User: The target is a bacterial DUF1638 domain-containing protein. Its site mixes many arginines and lysines with acidic groups, exposed backbone and hydrophobic patches. How does a binder suit such a varied surface?

Target: MNGDTGRRPLGLVACGALVRNVIELTRRRGWDADVHGIAATHHLRPARIAEAVEAKLAELDGRYDRVVVVYGDCGTVGALDRVLARHGAVRPEGPHCYEMYAGDDFGPLVAERDGGTYVLTDWLVRNWERAVVRSLGLDRRPSLSGAYFGGFRRVLHLRQAPDPALDDKARGIAASLGLPLETRDTGLGDLERRLVSLVEG

Starting 76-residue minibinder: MSKVDKYIFSEKYKKKLGRKYGIDIIVVKELLWDLKEDFLDEYGVKEDNLTEKQEDEIIEYVKEKAEDILRELRQQ

This is the structural model for those sequences.
């Protein structure tokens, strides 16, 4: 019996921080794909990333010819890759979800200032309050900022699209951390290239 | 919990969008949250002190933009 006739061609499992980018790529490229998500709040807890992805892949078992998991390693230290191998899924290469915007430039950029670069993306700027301030308790205990950010020498905004309101917000974030702000326009960068290669290649 | 959050993050509304467009409810939730933050940033309003008019404006913005984004995704 051929089960392939009831399967959809592609499932995309995306980090919540990348969901809008993945929706836009799927639409723009015309991919016949279903988009699934993992809650963005896992950014600060790498161990939960691999767990959440495995639970999602088990839920999707048998539904797709291919499953692409739109995540970098994201600090799982290979745990995510072991999950993907068990479930026959693939992911774009790279160490972190944000790295994909800068691609080959990411390593050199974050190595500048003795590794003291804190990276923002458009999503992180937009979601700063829920993803960082409330998540780390900085709204209640502002003095914790030094513990989390004291080792950084600059904030680098990898900017996906021009947006004056987000530019203002990024400046405010950097000022609140006492750090200079630098901006690099990336568009979707290597995120698009790597996903196109996996989906269309 | 604000009127905005009660409406746009309700299980009823999220499931409505998910069924209408065939989209994972987690994706719907992340999209709706991101659009709410987009509105707050662009209009310079703080969630803590929203007027009823501002609450209605956020709800309508989020609904309209979510529908636009998901409709375009489905029509590929």
């Amino acid at each position: 019996m051929n089960g392939d006739t009831g399967r959809r061609p592609l499932g995309l499992v995306a980090c919540g921080a990348l969901v809008r980018n993945v929706i836009e790529l799927t639409r723009r490229r015309g991919w016949d794909a279903d988009v699934h998500g993992i809650a963005a709040t896992h950014h600060l807890r790498p161990a939960r990333i691999a767990e959440a992805v495995e639970a999602k892949l088990a839920e999707l078992d048998g539904r797709y010819d291919r499953v692409v998991v739109v995540y970098g390693d994201c600090g799982t230290v290979g745990a995510l890759d072991r999950v993907l191998a068990r479930h026959g899924a693939v992911r774009p290469e790279g160490p972190h979800c944000y790295e994909m915007y800068a691609g080959d430039d990411f390593g050199p950029l974050v190595a500048e200032r003795d590794g003291g670069t804190y990276v923002l993306t458009d999503w992180l700027v937009r979601n700063w309050e829920r993803a960082v301030v409330r998540s780390l308790g900085l709204d209640r205990r502002p003095s914790l900022s030094g513990a989390y950010f004291g080792g950084f020498r600059r904030v680098l905004h990898l900017r996906q699209a021009p947006d004056p309101a987000l530019d203002d917000k990024a400046r405010g974030i950097a000022a609140s951390l006492g750090l200079p702000l630098e901006t690099r326009d990336t568009g979707l960068g290597d995120l698009e290239r790597r996903l196109v290669s996996l989906v269309e290649g | 919990m604000s009127k905005v959050d009660k409406y746009i993050f309700s299980e009823k509304y999220k499931k409505k969008l998910g069924r209408k467009y065939g989209i994972d409810i987690i994706v719907v939730k992340e999209l709706l949250w991101d659009l709410k933050e987009d509105f707050l940033d662009e209009y310079g309003v703080k969630e803590d002190n929203l007027t009823e008019k501002q609450e209605d404006e956020i709800i309508e913005y989020v609904k309209e933009k979510a529908e636009d984004i998901l409709r375009e995704l489905r029509q590929q």

Model: We can compare each mutant with the running best, initially the starting design. All structures and outcomes here are computed predictions, untested by experiment.

User: What does D41N do to the binder?

Model: Asp41, in helix 3, forms a salt bridge with target Lys169. Predicted affinity increases greatly, making this the running best. Asn41 hydrogen-bonds to the target's Lys169 and Arg126 backbone and touches its Leu166. An amide may fit better because it can donate hydrogen bonds as well as accept them.

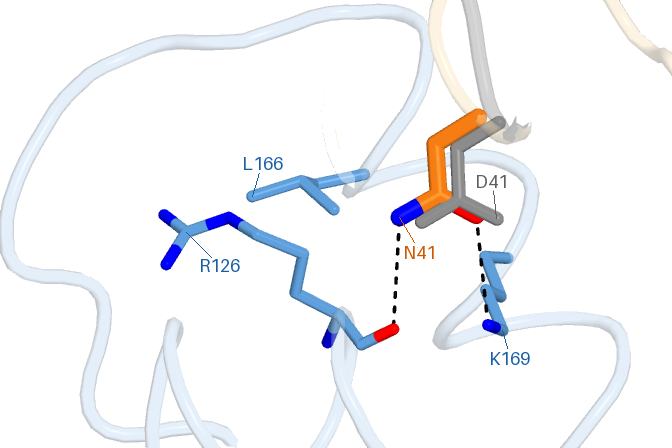
D41N beside target Arg126, Leu166 and Lys169, with the old side chain gray, the new one orange and target residues blue. Only one of the repeated predictions is pictured each time, with dashes for its possible hydrogen bonds; the text counts only contacts that most of the models share.

User: And I23V with E42K?

Model: The binder's loop residue Ile23 has no steady contact, while Glu42 in helix 3 lies near target Asp163. The mutant scores above the running best, and both substitutions carry forward. Val23 grazes target Val35, and Lys42 pairs with Asp163. Turning repulsion into attraction is a plausible reason, though neither substitution is tested alone.

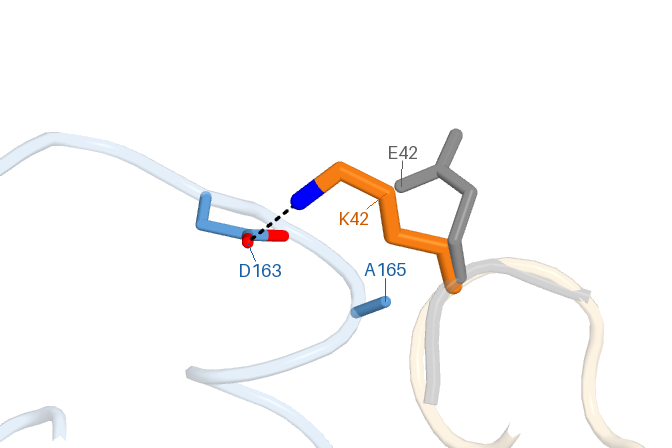
E42K with target Asp163 and Ala165.

User: What about N41F?

Model: In the running best, Asn41 rests against target Lys169. Computed binding goes down. Phe41 instead touches target Arg126, Ala165 and Leu166, suggesting that extra packing cannot replace a small polar group here.

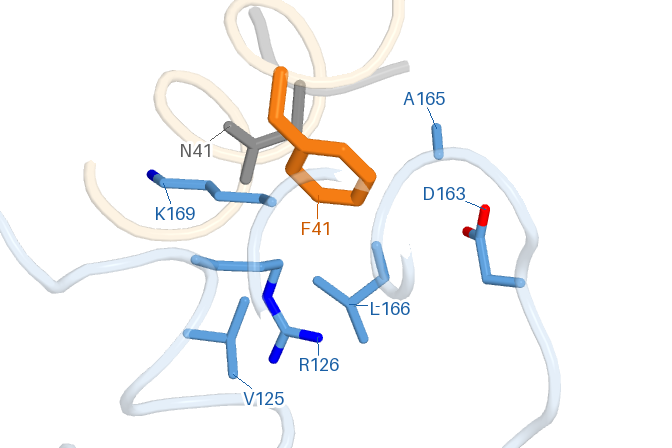
N41F among target Val125, Arg126, Asp163, Ala165, Leu166 and Lys169.

User: How does D24T with I26D fare?

Model: Loop residue Asp24 hydrogen-bonds to the target's His36 and Gly37 backbone and pairs with its Lys56. Ile26, in helix 3, lies against target Gly37 and Ile38. This mutant is far less likely to bind, by the model. Thr24 bonds to the backbone of target Val35, while Asp26 takes over the Gly37 and Lys56 interactions but loses Ile38. Relocating the acid apparently fails to replace the original arrangement.

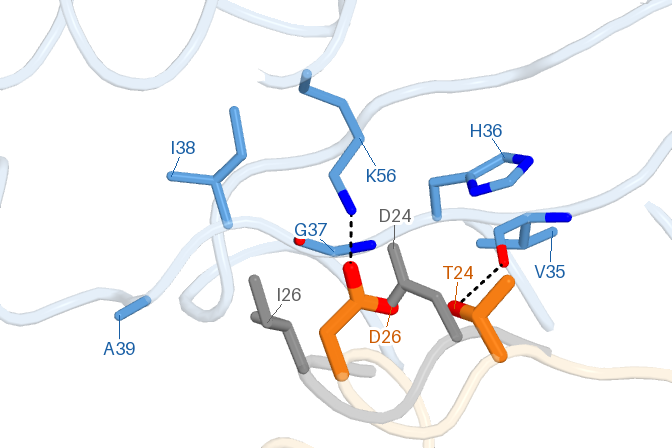
D24T and I26D along target Val35 to Ala39 and Lys56.

User: And D24E with E37F?

Model: Asp24 holds those same polar contacts, and binder Glu37 in helix 3 touches target Arg126 and Asn127, near Glu129. Predicted affinity decreases sharply. Glu24 keeps its partners but approaches target Glu59, Phe37 meets target Arg130, and binder Ile26 loses target Ile38. The longer acid may add repulsion and disturb packing, though the phenylalanine could also be responsible.

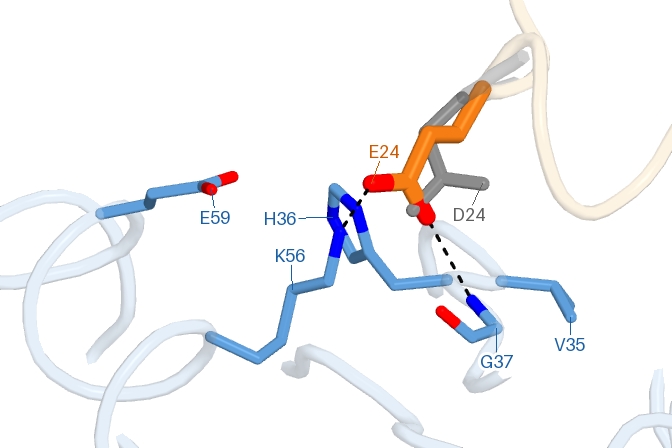
D24E near target Val35, His36, Gly37, Lys56 and Glu59.

User: What happens with E37P and Q75I?

Model: Glu37 touches target Arg126 and Asn127, whereas loop residue Gln75 has no steady partner. The pair is predicted to be deleterious. Ile75 stays free and Pro37 still touches Arg126, but binder Asp34 and Asp38 stop packing against that arginine. Proline may distort helix 3.

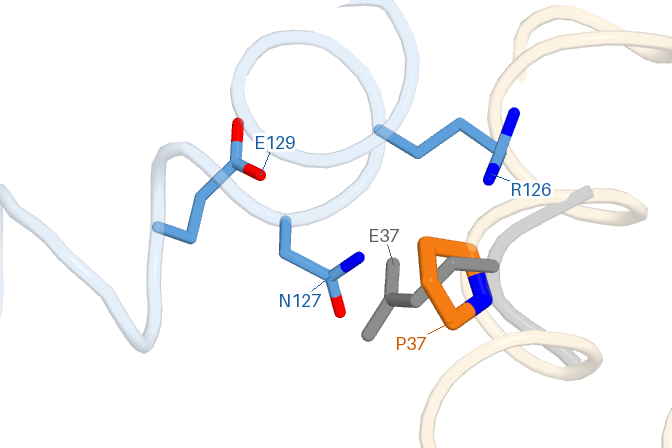
E37P beside target Arg126, Asn127 and Glu129.

User: And K42F with Q75N?

Model: Lys42 pairs with target Asp163, and Gln75 makes no lasting contact. The mutant scores below the running best. Phe42 only brushes target Ala165 and Asn75 finds no partner, so the lost salt bridge is the likelier cause.

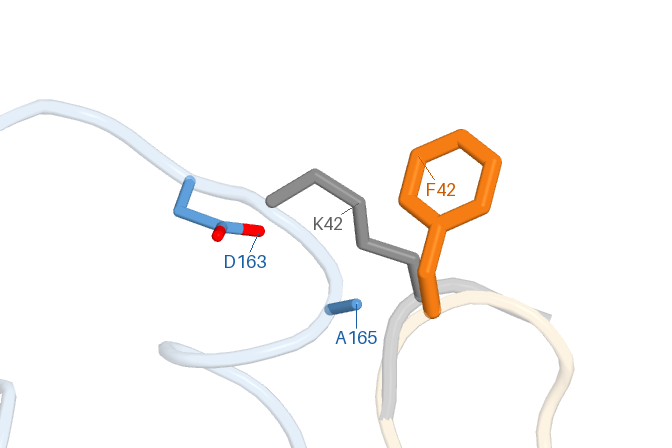
K42F with target Asp163 and Ala165.

User: What does V45L do?

Model: Val45 sits in a binder loop without steady target contact. The substitution is predicted to be neutral and is not kept. Leu45 also stays off the target, which probably explains the indifference.

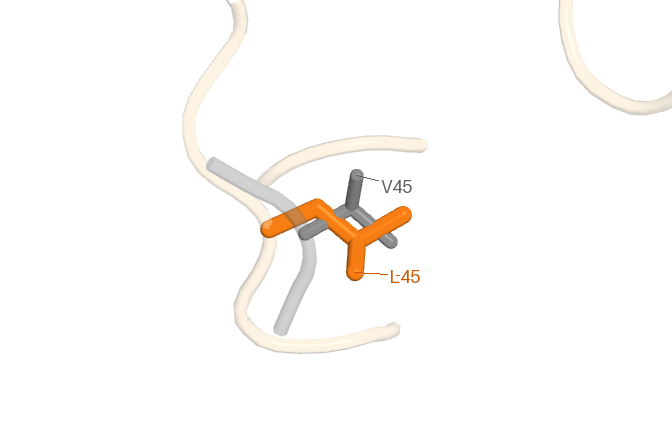
V45L, with no target residue close enough to draw.

User: How about I26V with W33L?

Model: In helix 3, Ile26 touches target Gly37 and Ile38, and Trp33 leans on target Arg130. Computed binding is about unchanged, so the running best stands. Val26 and Leu33 keep those contacts, suggesting that smaller hydrophobic side chains suffice.

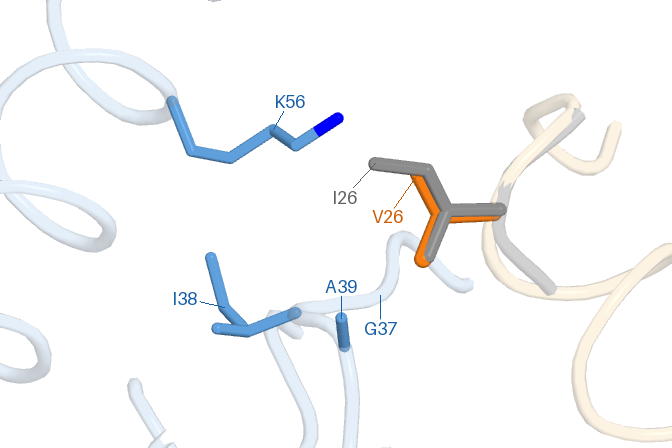
I26V near target Gly37, Ile38, Ala39 and Lys56.

User: And W33E alone?

Model: Trp33 has target Arg130 as its partner. The mutant scores about level with the running best and is not carried forward. Glu33 keeps the contact and adds a salt bridge to it. That attraction may merely offset the loss of the ring's surface.

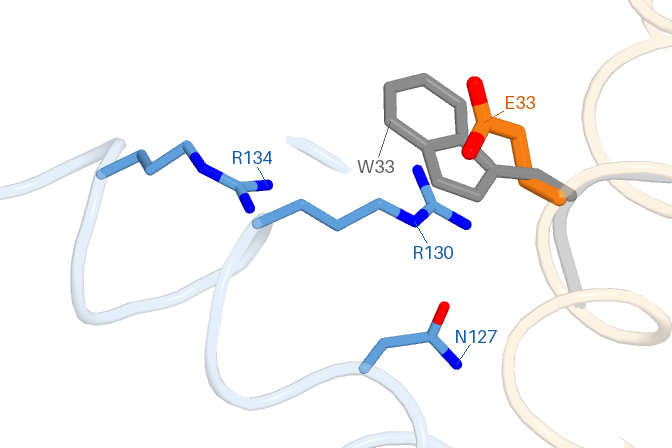
W33E beside target Asn127, Arg130 and Arg134.

User: What about E30A with K42H?

Model: Glu30, in helix 3, touches the target's Gly16, hydrogen-bonds to its Ala40 backbone and pairs with its Arg130. Lys42 pairs with target Asp163. Computed binding goes down steeply. Ala30 touches target Gly16 and Val19, while His42 hydrogen-bonds to Asp163 and touches target Ala165. Both salt bridges disappear, and either loss could contribute.

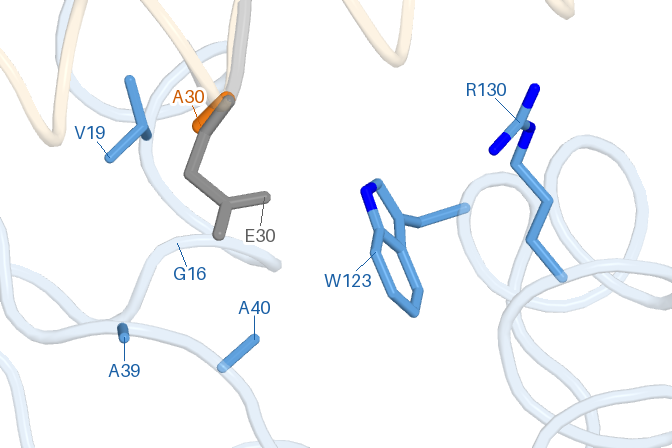
E30A among target Gly16, Val19, Ala39, Ala40, Trp123 and Arg130.

User: And K42R with D68K?

Model: Lys42 pairs with target Asp163, and Asp68 in helix 4 has no steady contact. This mutant is more likely to bind, by the model, and becomes the running best. Arg42 keeps the salt bridge and also rests on target Ala165, while Lys68 stays off the target. Arginine's broader charged group may fit better, but an indirect effect of Lys68 remains possible.

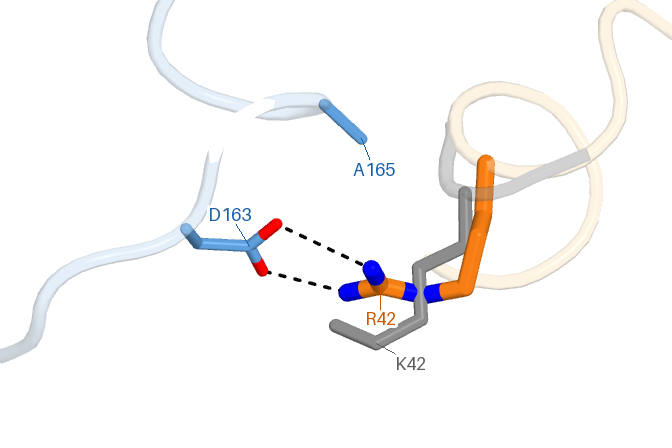
K42R with target Asp163 and Ala165.

User: How does I26E with E30L do?

Model: Ile26 lies on target Gly37 and Ile38, and Glu30 links to target Ala40 and Arg130. Predicted affinity decreases. Glu26 retains only Gly37, and Leu30 touches target Gly16, Val19 and Gly37 without the polar bonds. Each position may have lost the chemistry that suits it.

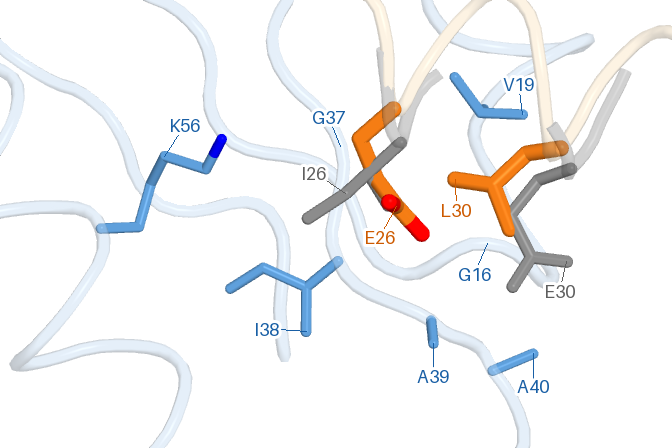
I26E and E30L near target Gly16, Val19, Gly37 to Ala40 and Lys56.

User: And L70E with L73R?

Model: In helix 4, Leu70 grazes target Ile23, and Leu73 sits against target Ile23 and Thr26. The pair is predicted to be strongly deleterious. Glu70 just reaches target Arg27, Arg73 has no steady contact, and binder Ile69 loses target Ile23. The charges probably break up a hydrophobic patch.

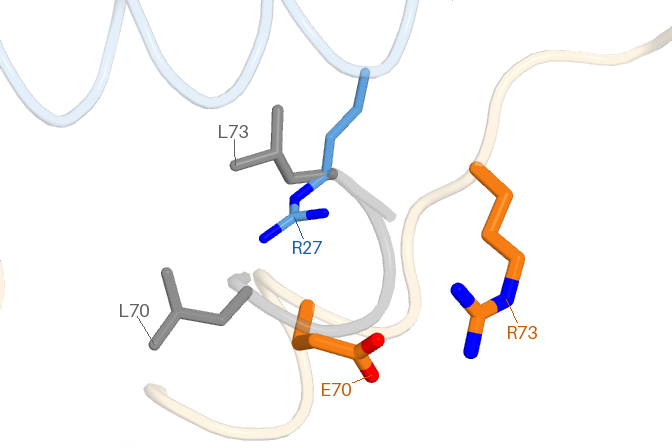
L70E and L73R near target Arg27, with the old binder laid onto the new pose.

User: What does E30H do?

Model: Glu30 bonds to the target's Ala40 backbone and Arg130. The mutant scores below the running best. His30 keeps the backbone hydrogen bond and touches target Gly16 and Ala39, but lacks the salt bridge. Together with the alanine and leucine mutants, this suggests that the negative charge matters.

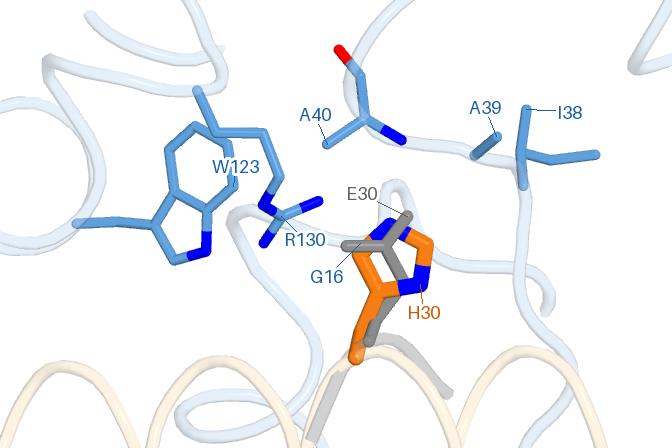
E30H among target Gly16, Ile38 to Ala40, Trp123 and Arg130.

User: Which design is best overall, and what does this target want?

Model: The best carries I23V, D41N, E42R and D68K, and its predicted affinity is far above that of the start.

Its sequence: MSKVDKYIFSEKYKKKLGRKYGVDIIVVKELLWDLKEDFLNRYGVKEDNLTEKQEDEIIEYVKEKAEKILRELRQQ

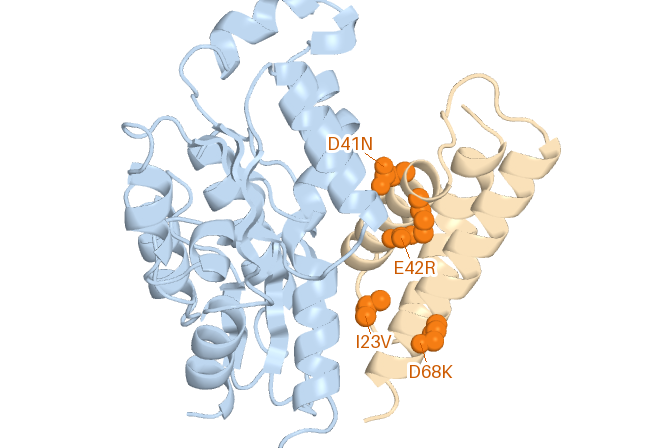
The final complex, with the target pale blue, the binder pale orange and side chains that differ from the start as orange spheres.

The predictions favor charges matched locally along binder helix 3. Glu30 pairs with target Arg130, and Asp34, never varied, pairs with target Arg20 and Arg126. Further along, the preference shifts to a neutral amide at 41, the clearest single gain, and to a positive side chain at 42 facing target Asp163.

They also favor keeping binder Asp24 beside target His36 and Lys56, a branched hydrophobic residue at 26 against target Ile38, and a nonpolar face of Ile69, Leu70 and Leu73 over target Ile23. That evidence comes from paired substitutions. Binder positions 33 and 45 tolerate the replacements tried.

By the model, the binder should avoid phenylalanine at 41 and loss of the acid at 30. Less certainly, it should also avoid acids at 26, proline or phenylalanine at 37, uncharged residues at 42, and charges at 70 and 73.